Variants of a minibinder against galactoside O-acetyltransferase

A tryptophan on a β-strand is the landmark of this site on galactoside O-acetyltransferase from Streptococcus. Its indole offers a broad face for packing and an NH for hydrogen bonding.

Target sequence: MFNELGENVYIEPPLNANWGGHFYKIGNNVYINYNSTMVDDTRITIGSHTMIGPNVTLIAGTHPLETQLRKEGYQYNLPVSIGENSWLGANVTVLPGVTIGNNVVVGANSLVTKDIPDNTLVMGSPAKIVTKLD

Starting minibinder, 66 residues: MIEELNYLTEEQRKKLAHGVKVFKKNGSSDKMLKAFLVSLKKMEDKDAATELAEDFIADAEMMDKH

The two are predicted to dock like this:
């Protein structure tokens, strides 16, 4: 696995990643603000023209939720995907396996537990739809 | 439109307008930015709307230093 980076990608240091970012795929014109954390046991994808606020945590790795698989030492890696033209506010956490669509705004301090459809503003912990962005 | 966000101070509105220009310079779409501003106008919880605007401004200011 290796990183795929588009043009005009800027990441404010520090960036906290557990395996050196081997699973990142980032489009063009992406800004990632400081102190982001990426648990990147599998692919984290960020679409073009998306802005990531400070202290955002993207979690693409977790242990199995089922007790039997944990006893056997299996680990599930669930990818995280963020679409194009989106903005994640400060201190947002995205849980494993979540797909955030295109043209999405995630308000600061939100916990994203479920997929977010295109053209949506969400806020809260857990994040809920506030309004459409269309 | 920004001028219609009367729950914000004049300084906050000026910073928001500048922030929109910064996001646009960094690649955000006009459609997303316009829809975001419409949402700020429509939100009933004006304290939450103010915090969202201030978070946007803060992100824009960091981006502008880059």
């Amino acid at each position: 696995m290796f990183n795929e980076l588009g043009e005009n990608v800027y990441i404010e240091p520090p960036l906290n990643a557990n395996w050196g970012g081997h699973f990142y795929k980032i489009g063009n014109n992406v800004y990632i603000n400081y102190n982001s954390t990426m648990v990147d046991d599998t692919r984290i994808t960020i679409g073009s023209h998306t802005m990531i606020g400070p202290n955002v945590t993207l979690i693409a790795g977790t242990h199995p939720l089922e007790t039997q698989l944990r006893k056997e030492g299996y680990q599930y890696n669930l990818p995280v995907s963020i679409g194009e033209n989106s903005w994640l506010g400060a201190n947002v956490t995205v849980l494993p396996g979540v797909t955030i669509g295109n043209n999405v705004v995630v308000g600061a301090n939100s916990l994203v537990t479920k997929d977010i459809p295109d053209n949506t503003l969400v806020m809260g912990s857990p994040a809920k739809i506030v309004t459409k962005l269309d | 439109m920004i001028e219609e966000l009367n729950y914000l101070t004049e300084e906050q509105r000026k910073k928001l307008a500048h922030g929109v220009k910064v996001f646009k310079k960094n690649g955000s779409s006009d459609k997303m930015l316009k829809a975001f501003l419409v949402s700020l106008k429509k939100m009933e919880d004006k304290d939450a709307a103010t915090e969202l605007a201030e978070d946007f401004i803060a992100d824009a200011e960091m981006m502008d230093k880059h």

All structures here, and every shift in binding, are computed predictions that no measurement has confirmed.

At the start, the target's Trp87 is surrounded by binder residues Phe23 from helix 1, Phe36 from helix 2, and Leu52, Phe56 and Asp59 from helix 3. Each design below mutates the template, meaning the best binder so far, and is compared with it. Mutations carry forward only when a design becomes the new template.

1. Could you tell me whether H66N weakens binding to the target? Prediction: Yes, it makes a much weaker binder. His66, the binder's last residue, lies against target Tyr10 and Tyr31, whereas the asparagine variant has no reliable bound position. A small amide may be a poor substitute for a ring beside these tyrosines.

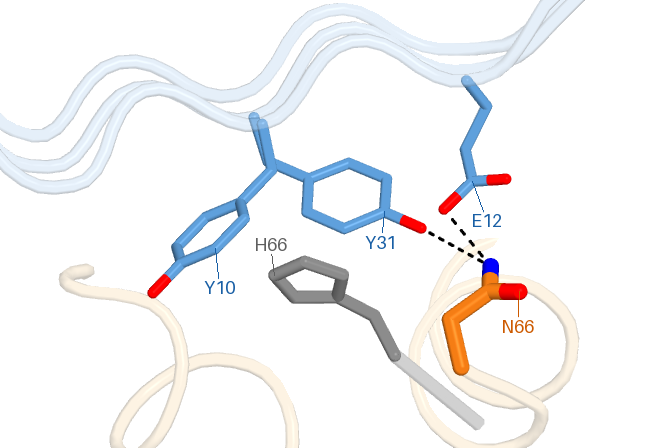
H66N beside target Tyr10, Glu12 and Tyr31, with the old side chain gray, the new one orange and target residues blue. These views use one predicted model apiece and draw its polar contacts as dashes; only those that persist from model to model count as bonds in the text.

2. Is H66Y a gain-of-affinity mutation? Prediction: No, it sharply reduces affinity. Tyrosine keeps an aromatic ring available to target Tyr10 and Tyr31, yet this variant cannot be confidently placed either. Taken with design 1, this suggests that the position needs histidine's particular combination of a compact ring and polar nitrogens.

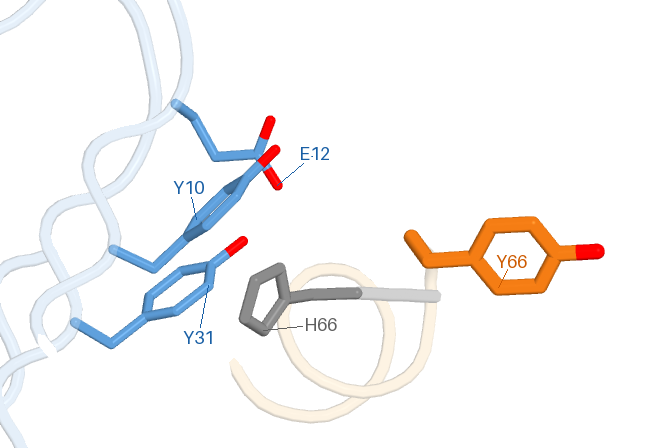
H66Y laid onto the template's pose, near target Tyr10, Glu12 and Tyr31.

3. If the K42Q variant were built, would it beat the template at binding? Prediction: Probably not; it would fall short. Lys42 on binder helix 2 only grazes target Thr131, but with glutamine the binding arrangement becomes uncertain. The lost positive charge might matter; so faint a contact does not explain the result.

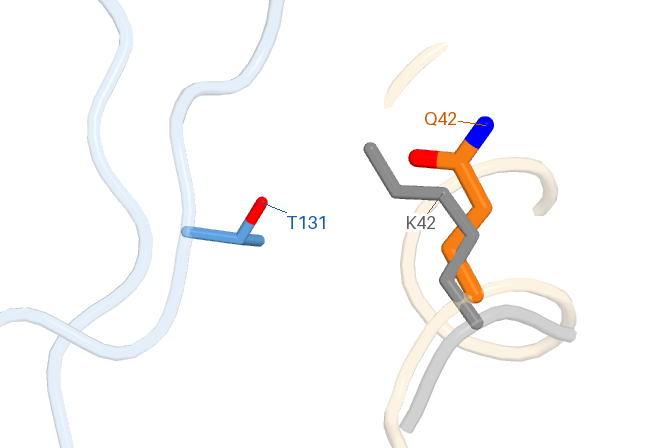
K42Q and target Thr131.

4. Does S39L make this a weaker binder? Prediction: Yes, far weaker. Ser39 on binder helix 2 sits just within reach of target Leu121, Thr131 and Leu133. Leucine might seem suited to these largely nonpolar neighbours, but no convincing complex emerges. The gap may have room for only a small side chain.

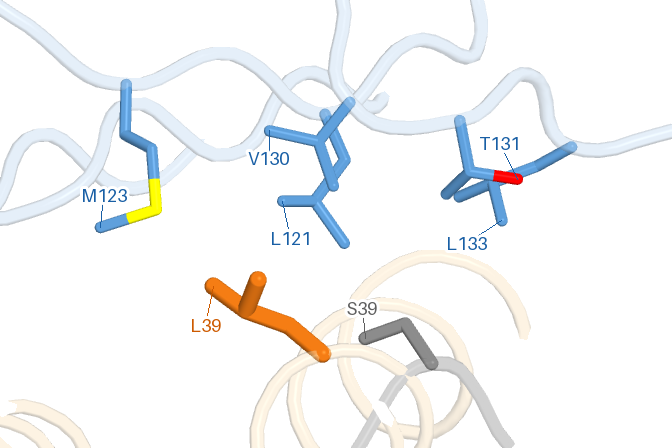
S39L among target Leu121, Met123, Val130, Thr131 and Leu133.

5. Does M62E raise affinity? Prediction: Yes, affinity improves. Met62 on binder helix 3 rests against the target's loop residues Asn33 and Tyr34, and glutamate keeps only the Tyr34 contact. A charged side chain may suit this fairly polar edge, although the contacts alone do not account for the gain. This design becomes the template.

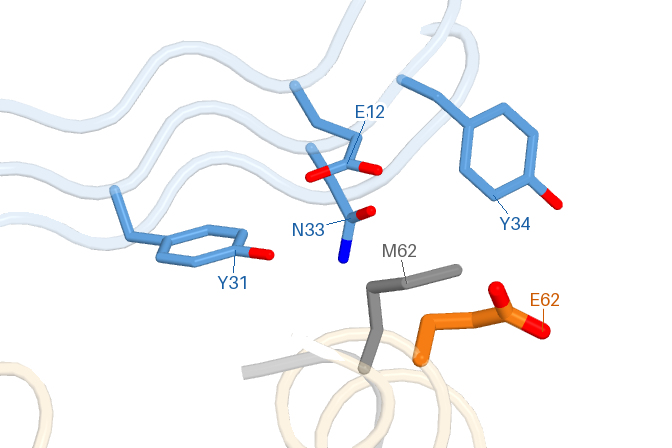
M62E near target Glu12, Tyr31, Asn33 and Tyr34.

6. Would a design carrying S28E+D59E outbind the template? Prediction: Probably not; it would fall far short. In the template, the binder's loop residue Ser28 brushes target His49 and Met51, while Asp59 on helix 3 both touches and hydrogen-bonds to target Trp87. The variant has no dependable pose. Glutamate's extra methylene could push the carboxylate out of line with the indole NH, but neither mutation is tested alone.

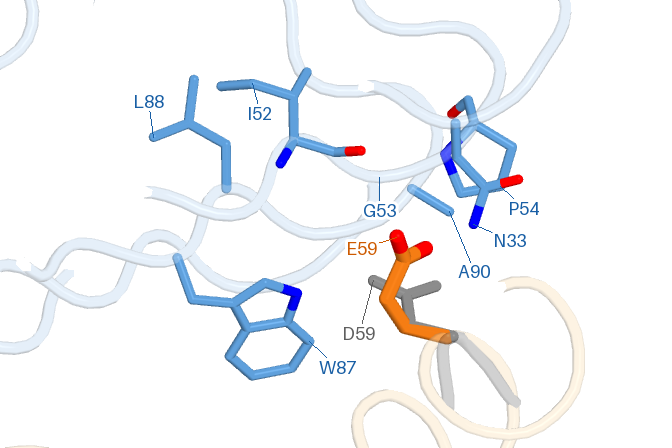
D59E laid onto the template's pose, with target Asn33, Pro54, Trp87 and Leu88.

7. I wonder whether F23Y weakens the binder's hold on the target? Prediction: Yes, greatly. Phe23 on binder helix 1 nestles against target Met51 and Trp87, and with tyrosine the fit is no longer clear. The only addition is a hydroxyl, which probably lacks either space or a hydrogen-bond partner in this nonpolar patch.

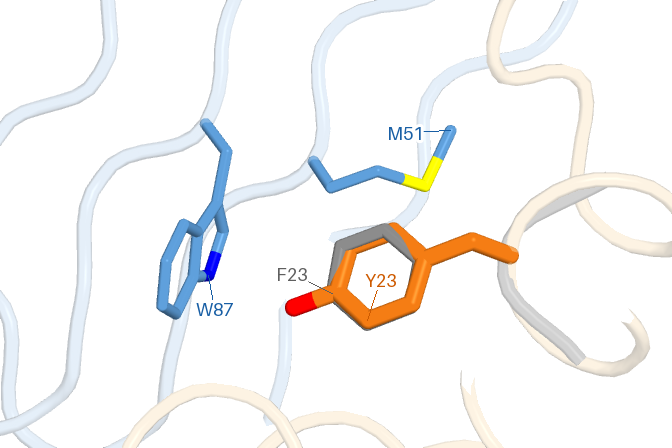
F23Y overlaid on the template's pose, beside target Met51 and Trp87.

8. Is D55E+E62M an affinity-raising pair? Prediction: No, affinity drops steeply. On binder helix 3, Asp55 meets target Ala108 and Glu62 meets target Tyr34; their replacements have no trustworthy contacts. E62M undoes the gain of design 5 and probably contributes. A longer acid at position 55 may also crowd target Ala108, but its share is unknown.

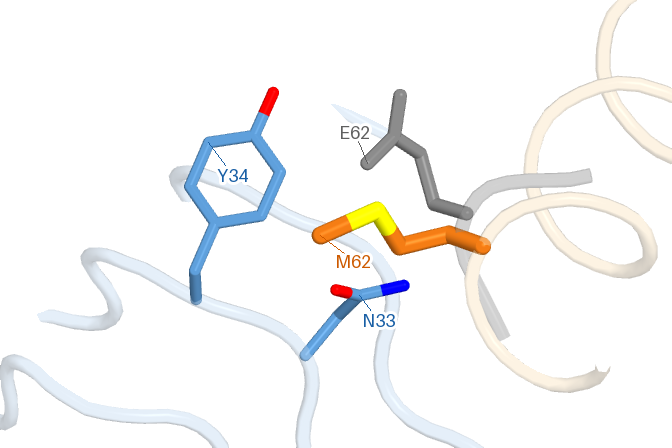
E62M with target Asn33 and Tyr34.

9. Assuming F23Y+K42A were built, would it bind better than the template? Prediction: Probably not; it would trail badly. Binder Lys42 has no consistent target contact in this template, whereas Phe23 lies on target Met51 and Trp87. As in design 7, the bound position is unresolved. F23Y alone is enough for a loss this large, so little can be learned about K42A.

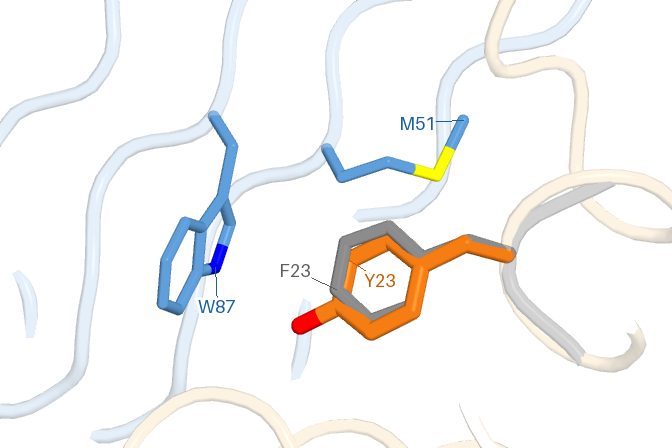
F23Y from the double mutant, laid onto the template's pose beside target Met51 and Trp87.

10. Might F36Q+F56L make a weaker binder? Prediction: Yes, much weaker. Phe36 on binder helix 2 contacts target Trp87 and Val105, and Phe56 on helix 3 also leans on that tryptophan. With both rings replaced, the binder finds no well-defined seat. Adding a polar amide while shrinking the nonpolar cover around the indole is a plausible cause, though the two effects cannot be separated.

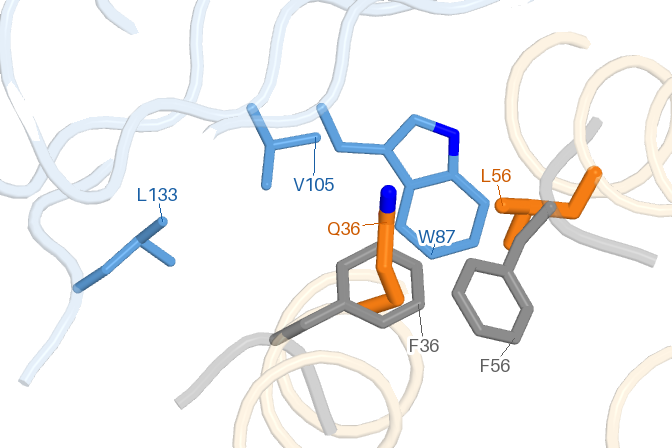
F36Q+F56L with target Trp87, Val105 and Leu133.

11. Is D59L a gain-of-affinity mutation? Prediction: No, it cuts affinity severely. Leucine is branched like the binder's Asp59 but cannot accept a hydrogen bond from target Trp87, and the modelled complex is unreliable. The position seems to need a well-placed polar acceptor, a reading that also fits design 6.

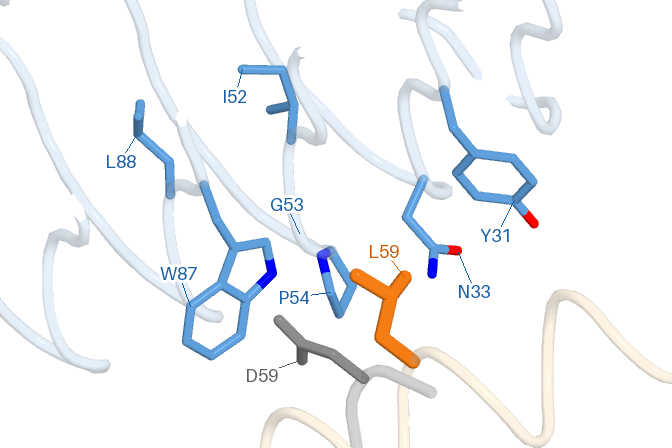
D59L among target Tyr31, Asn33, Pro54 and Trp87.

12. Would the A35L variant beat the template at binding? Prediction: Most likely, yes, and by a wide margin. Ala35 on binder helix 2 reaches only target Leu133. Leucine keeps that contact and adds target Val104, Val105, Asn119, Thr120, Leu121 and Thr131, apparently filling a largely nonpolar hollow. Nearby, binder Met32 gains contact with target Trp87, and binder Lys31 with target Asn103. Binder Ser29 switches its hydrogen bond from target Asn85 to Asn103, while binder Asn26 leaves target Tyr31 and Met51. A35L joins M62E in the template.

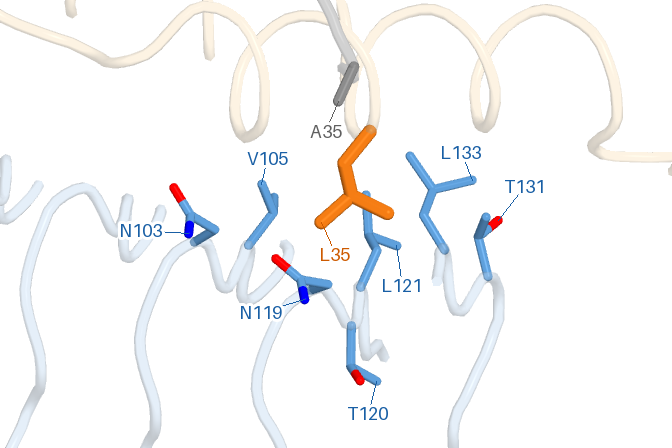
A35L with target Val105, Asn119, Thr120, Leu121, Thr131 and Leu133.

13. Can you say whether L35M+M63V weakens binding? Prediction: Yes, substantially. Binder Leu35 occupies the hollow beside target Val105 and Leu121, and Met63 on binder helix 3 lies across target Tyr31 and Met51. Neither replacement can be located with confidence. Methionine may fill the hollow less snugly, and valine is shorter and less suited to a helix; either or both could be responsible.

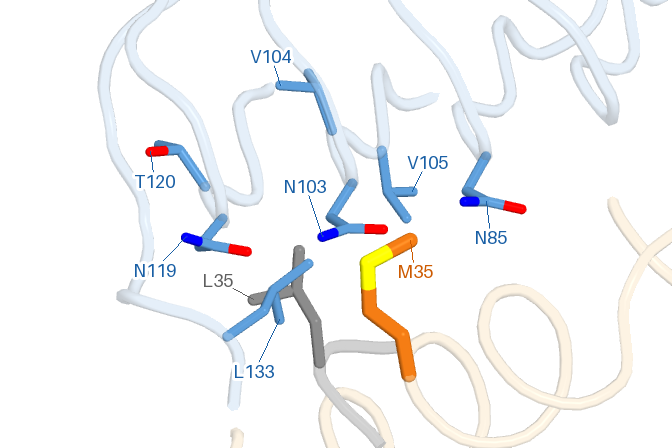
L35M near target Val104, Val105, Asn119, Thr120 and Leu133.

14. Does V38F+L52G increase affinity? Prediction: No, it brings a large decrease. Val38 on binder helix 2 skims target Thr131 and Leu133, while Leu52 on helix 3 presses on target Trp87. How the variant would dock is unclear. Glycine removes that side chain and may loosen the helix, and phenylalanine may be too bulky at position 38, but neither effect is isolated.

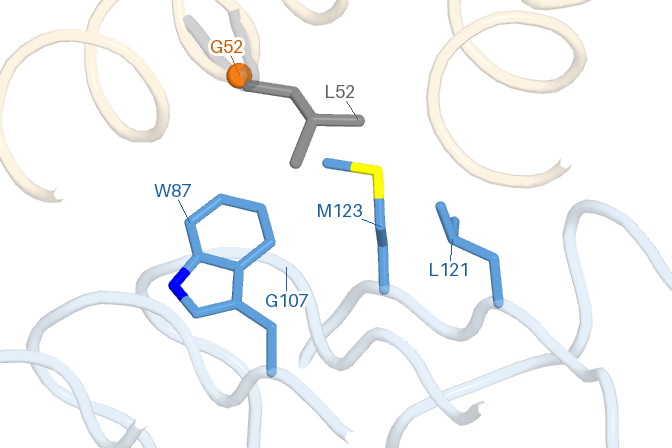
L52G laid onto the template's pose, with target Trp87, Gly107, Leu121 and Met123.

15. If K31P+F36L were built, would it outbind the template? Prediction: Most likely, yes. On binder helix 2, Lys31 touches target Asn103 and Asn119, and proline keeps only the former. Leu36 makes just glancing contact with target Trp87, where Phe36 packs against it. Elsewhere, binder Asn26 regains target Met51, binder Ser29 returns its hydrogen bond from target Asn103 to Asn85 while losing its packing there, and binder Met32 trades target Asn103 for Ser86. Proline may steady the start of the helix, but neither mutation can be credited alone. Both enter the template.

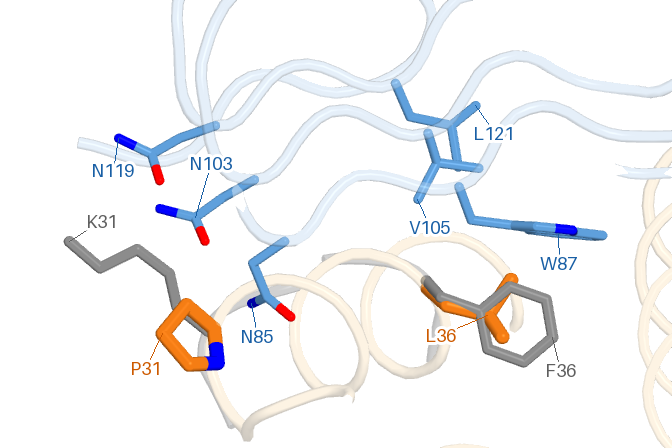
K31P+F36L with target Asn85, Trp87, Asn103, Val105 and Asn119.

16. Does M32N+M43L leave the binder weaker? Prediction: Yes, far weaker. Met32 on binder helix 2 spans target Asn85, Ser86, Trp87 and Val105, and the binder's loop residue Met43 rests on target Val130. The variant yields no credible bound structure. Short, polar asparagine seems the more disruptive replacement, although M43L may contribute.

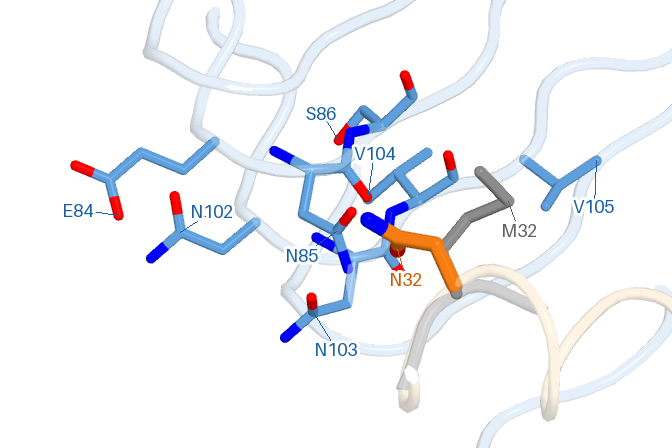
M32N overlaid on the template's pose, near target Asn85, Ser86, Asn103 and Val105.

17. Is F23K an affinity-raising mutation? Prediction: No, it lowers affinity drastically. The binder loses the ring that lies against target Met51 and Trp87, and its placement becomes doubtful. Burying lysine's charge there is probably costly. Like tyrosine in design 7, lysine points to a preference for a wholly nonpolar side chain.

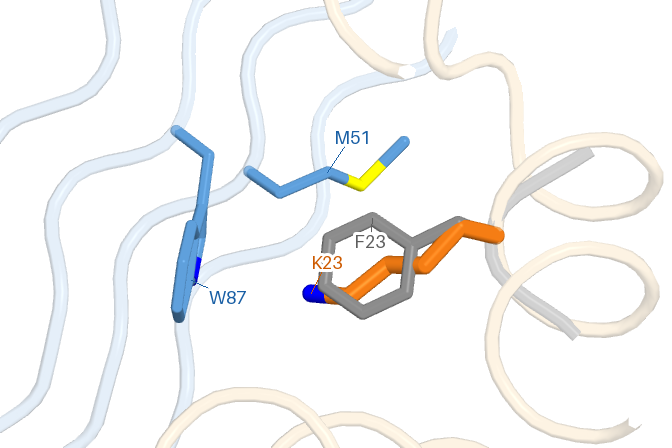
F23K laid onto the template's pose, beside target Met51 and Trp87.

18. Would an L35S design bind better than the template? Prediction: Probably not; it would fall far behind. Serine retains only target Leu133 from leucine's broad set of partners, much like the original alanine. Binder Asn26 shifts from target Met51 to Tyr31, and binder Pro31 and Met32 lose target Asn103 and Ser86, respectively. New contacts from binder Ser28 to target Met51 and binder Leu36 to target Trp87 apparently cannot make up for the emptied hollow.

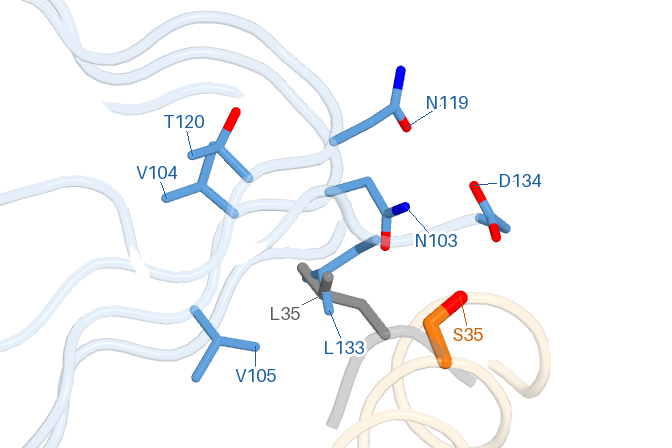
L35S with target Val104, Val105, Asn119, Thr120 and Leu133.

19. Could you tell me whether A48L makes a weaker binder? Prediction: Not weaker, just about equivalent. Ala48 on binder helix 3 scarcely reaches target Met123, and leucine makes full contact with it. The added packing brings no clear benefit, perhaps because it lies at the rim of the interface. The template stays as it is.

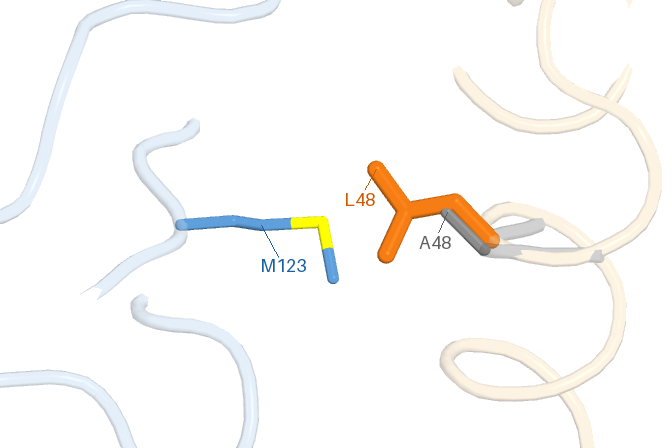
A48L and target Met123.

The best of the series is design 15, which carries K31P+A35L+F36L+M62E relative to the start. It has a confidently modelled interface and is predicted to bind far better than the starting minibinder.

Final sequence: MIEELNYLTEEQRKKLAHGVKVFKKNGSSDPMLKLLLVSLKKMEDKDAATELAEDFIADAEEMDKH

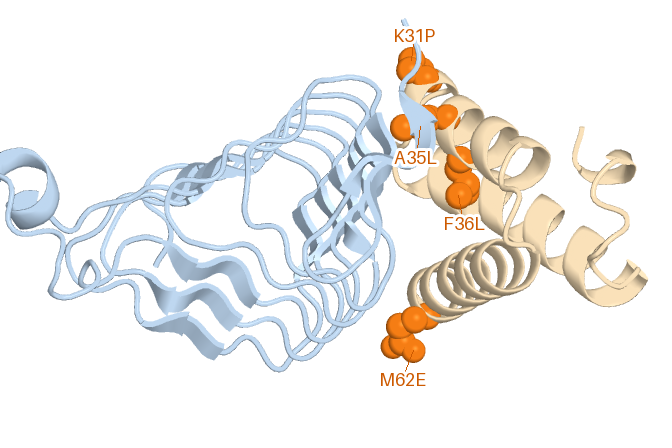
The whole final complex, with the target pale blue, the binder pale orange and the side chains of K31P+A35L+F36L+M62E as orange spheres.

The predictions favor a binder that surrounds target Trp87 with nonpolar side chains, here Phe23, Met32, Leu52 and Phe56, and offers it a hydrogen bond from Asp59. They also favor leucine at binder position 35, in the hollow lined by target Val105, Leu121 and Leu133, where alanine and serine appear too small. Binder position 36 need not be aromatic, at least alongside Pro31.

Around this core, the favored design is more polar. Binder His66 hydrogen-bonds to target Tyr10 and Glu12, binder Ser39 to target Thr131, binder Ser29 to target Asn85, and the backbone of binder Gly27 to target His49. Binder Met43 and Met63 add nonpolar contacts, though neither is tested alone. Glutamate is preferred to methionine at binder position 62, even though it ends up close to the like charge of target Glu12.

The predictions argue against a hydroxyl or a positive charge at binder position 23, a small residue at 35, bulk at 39, glutamine at 42, a nonpolar residue at 59, and asparagine or tyrosine at 66. Extra nonpolar bulk is expected to help where there is a hollow to fill, as at position 35, while an added contact like that at 48 may change little.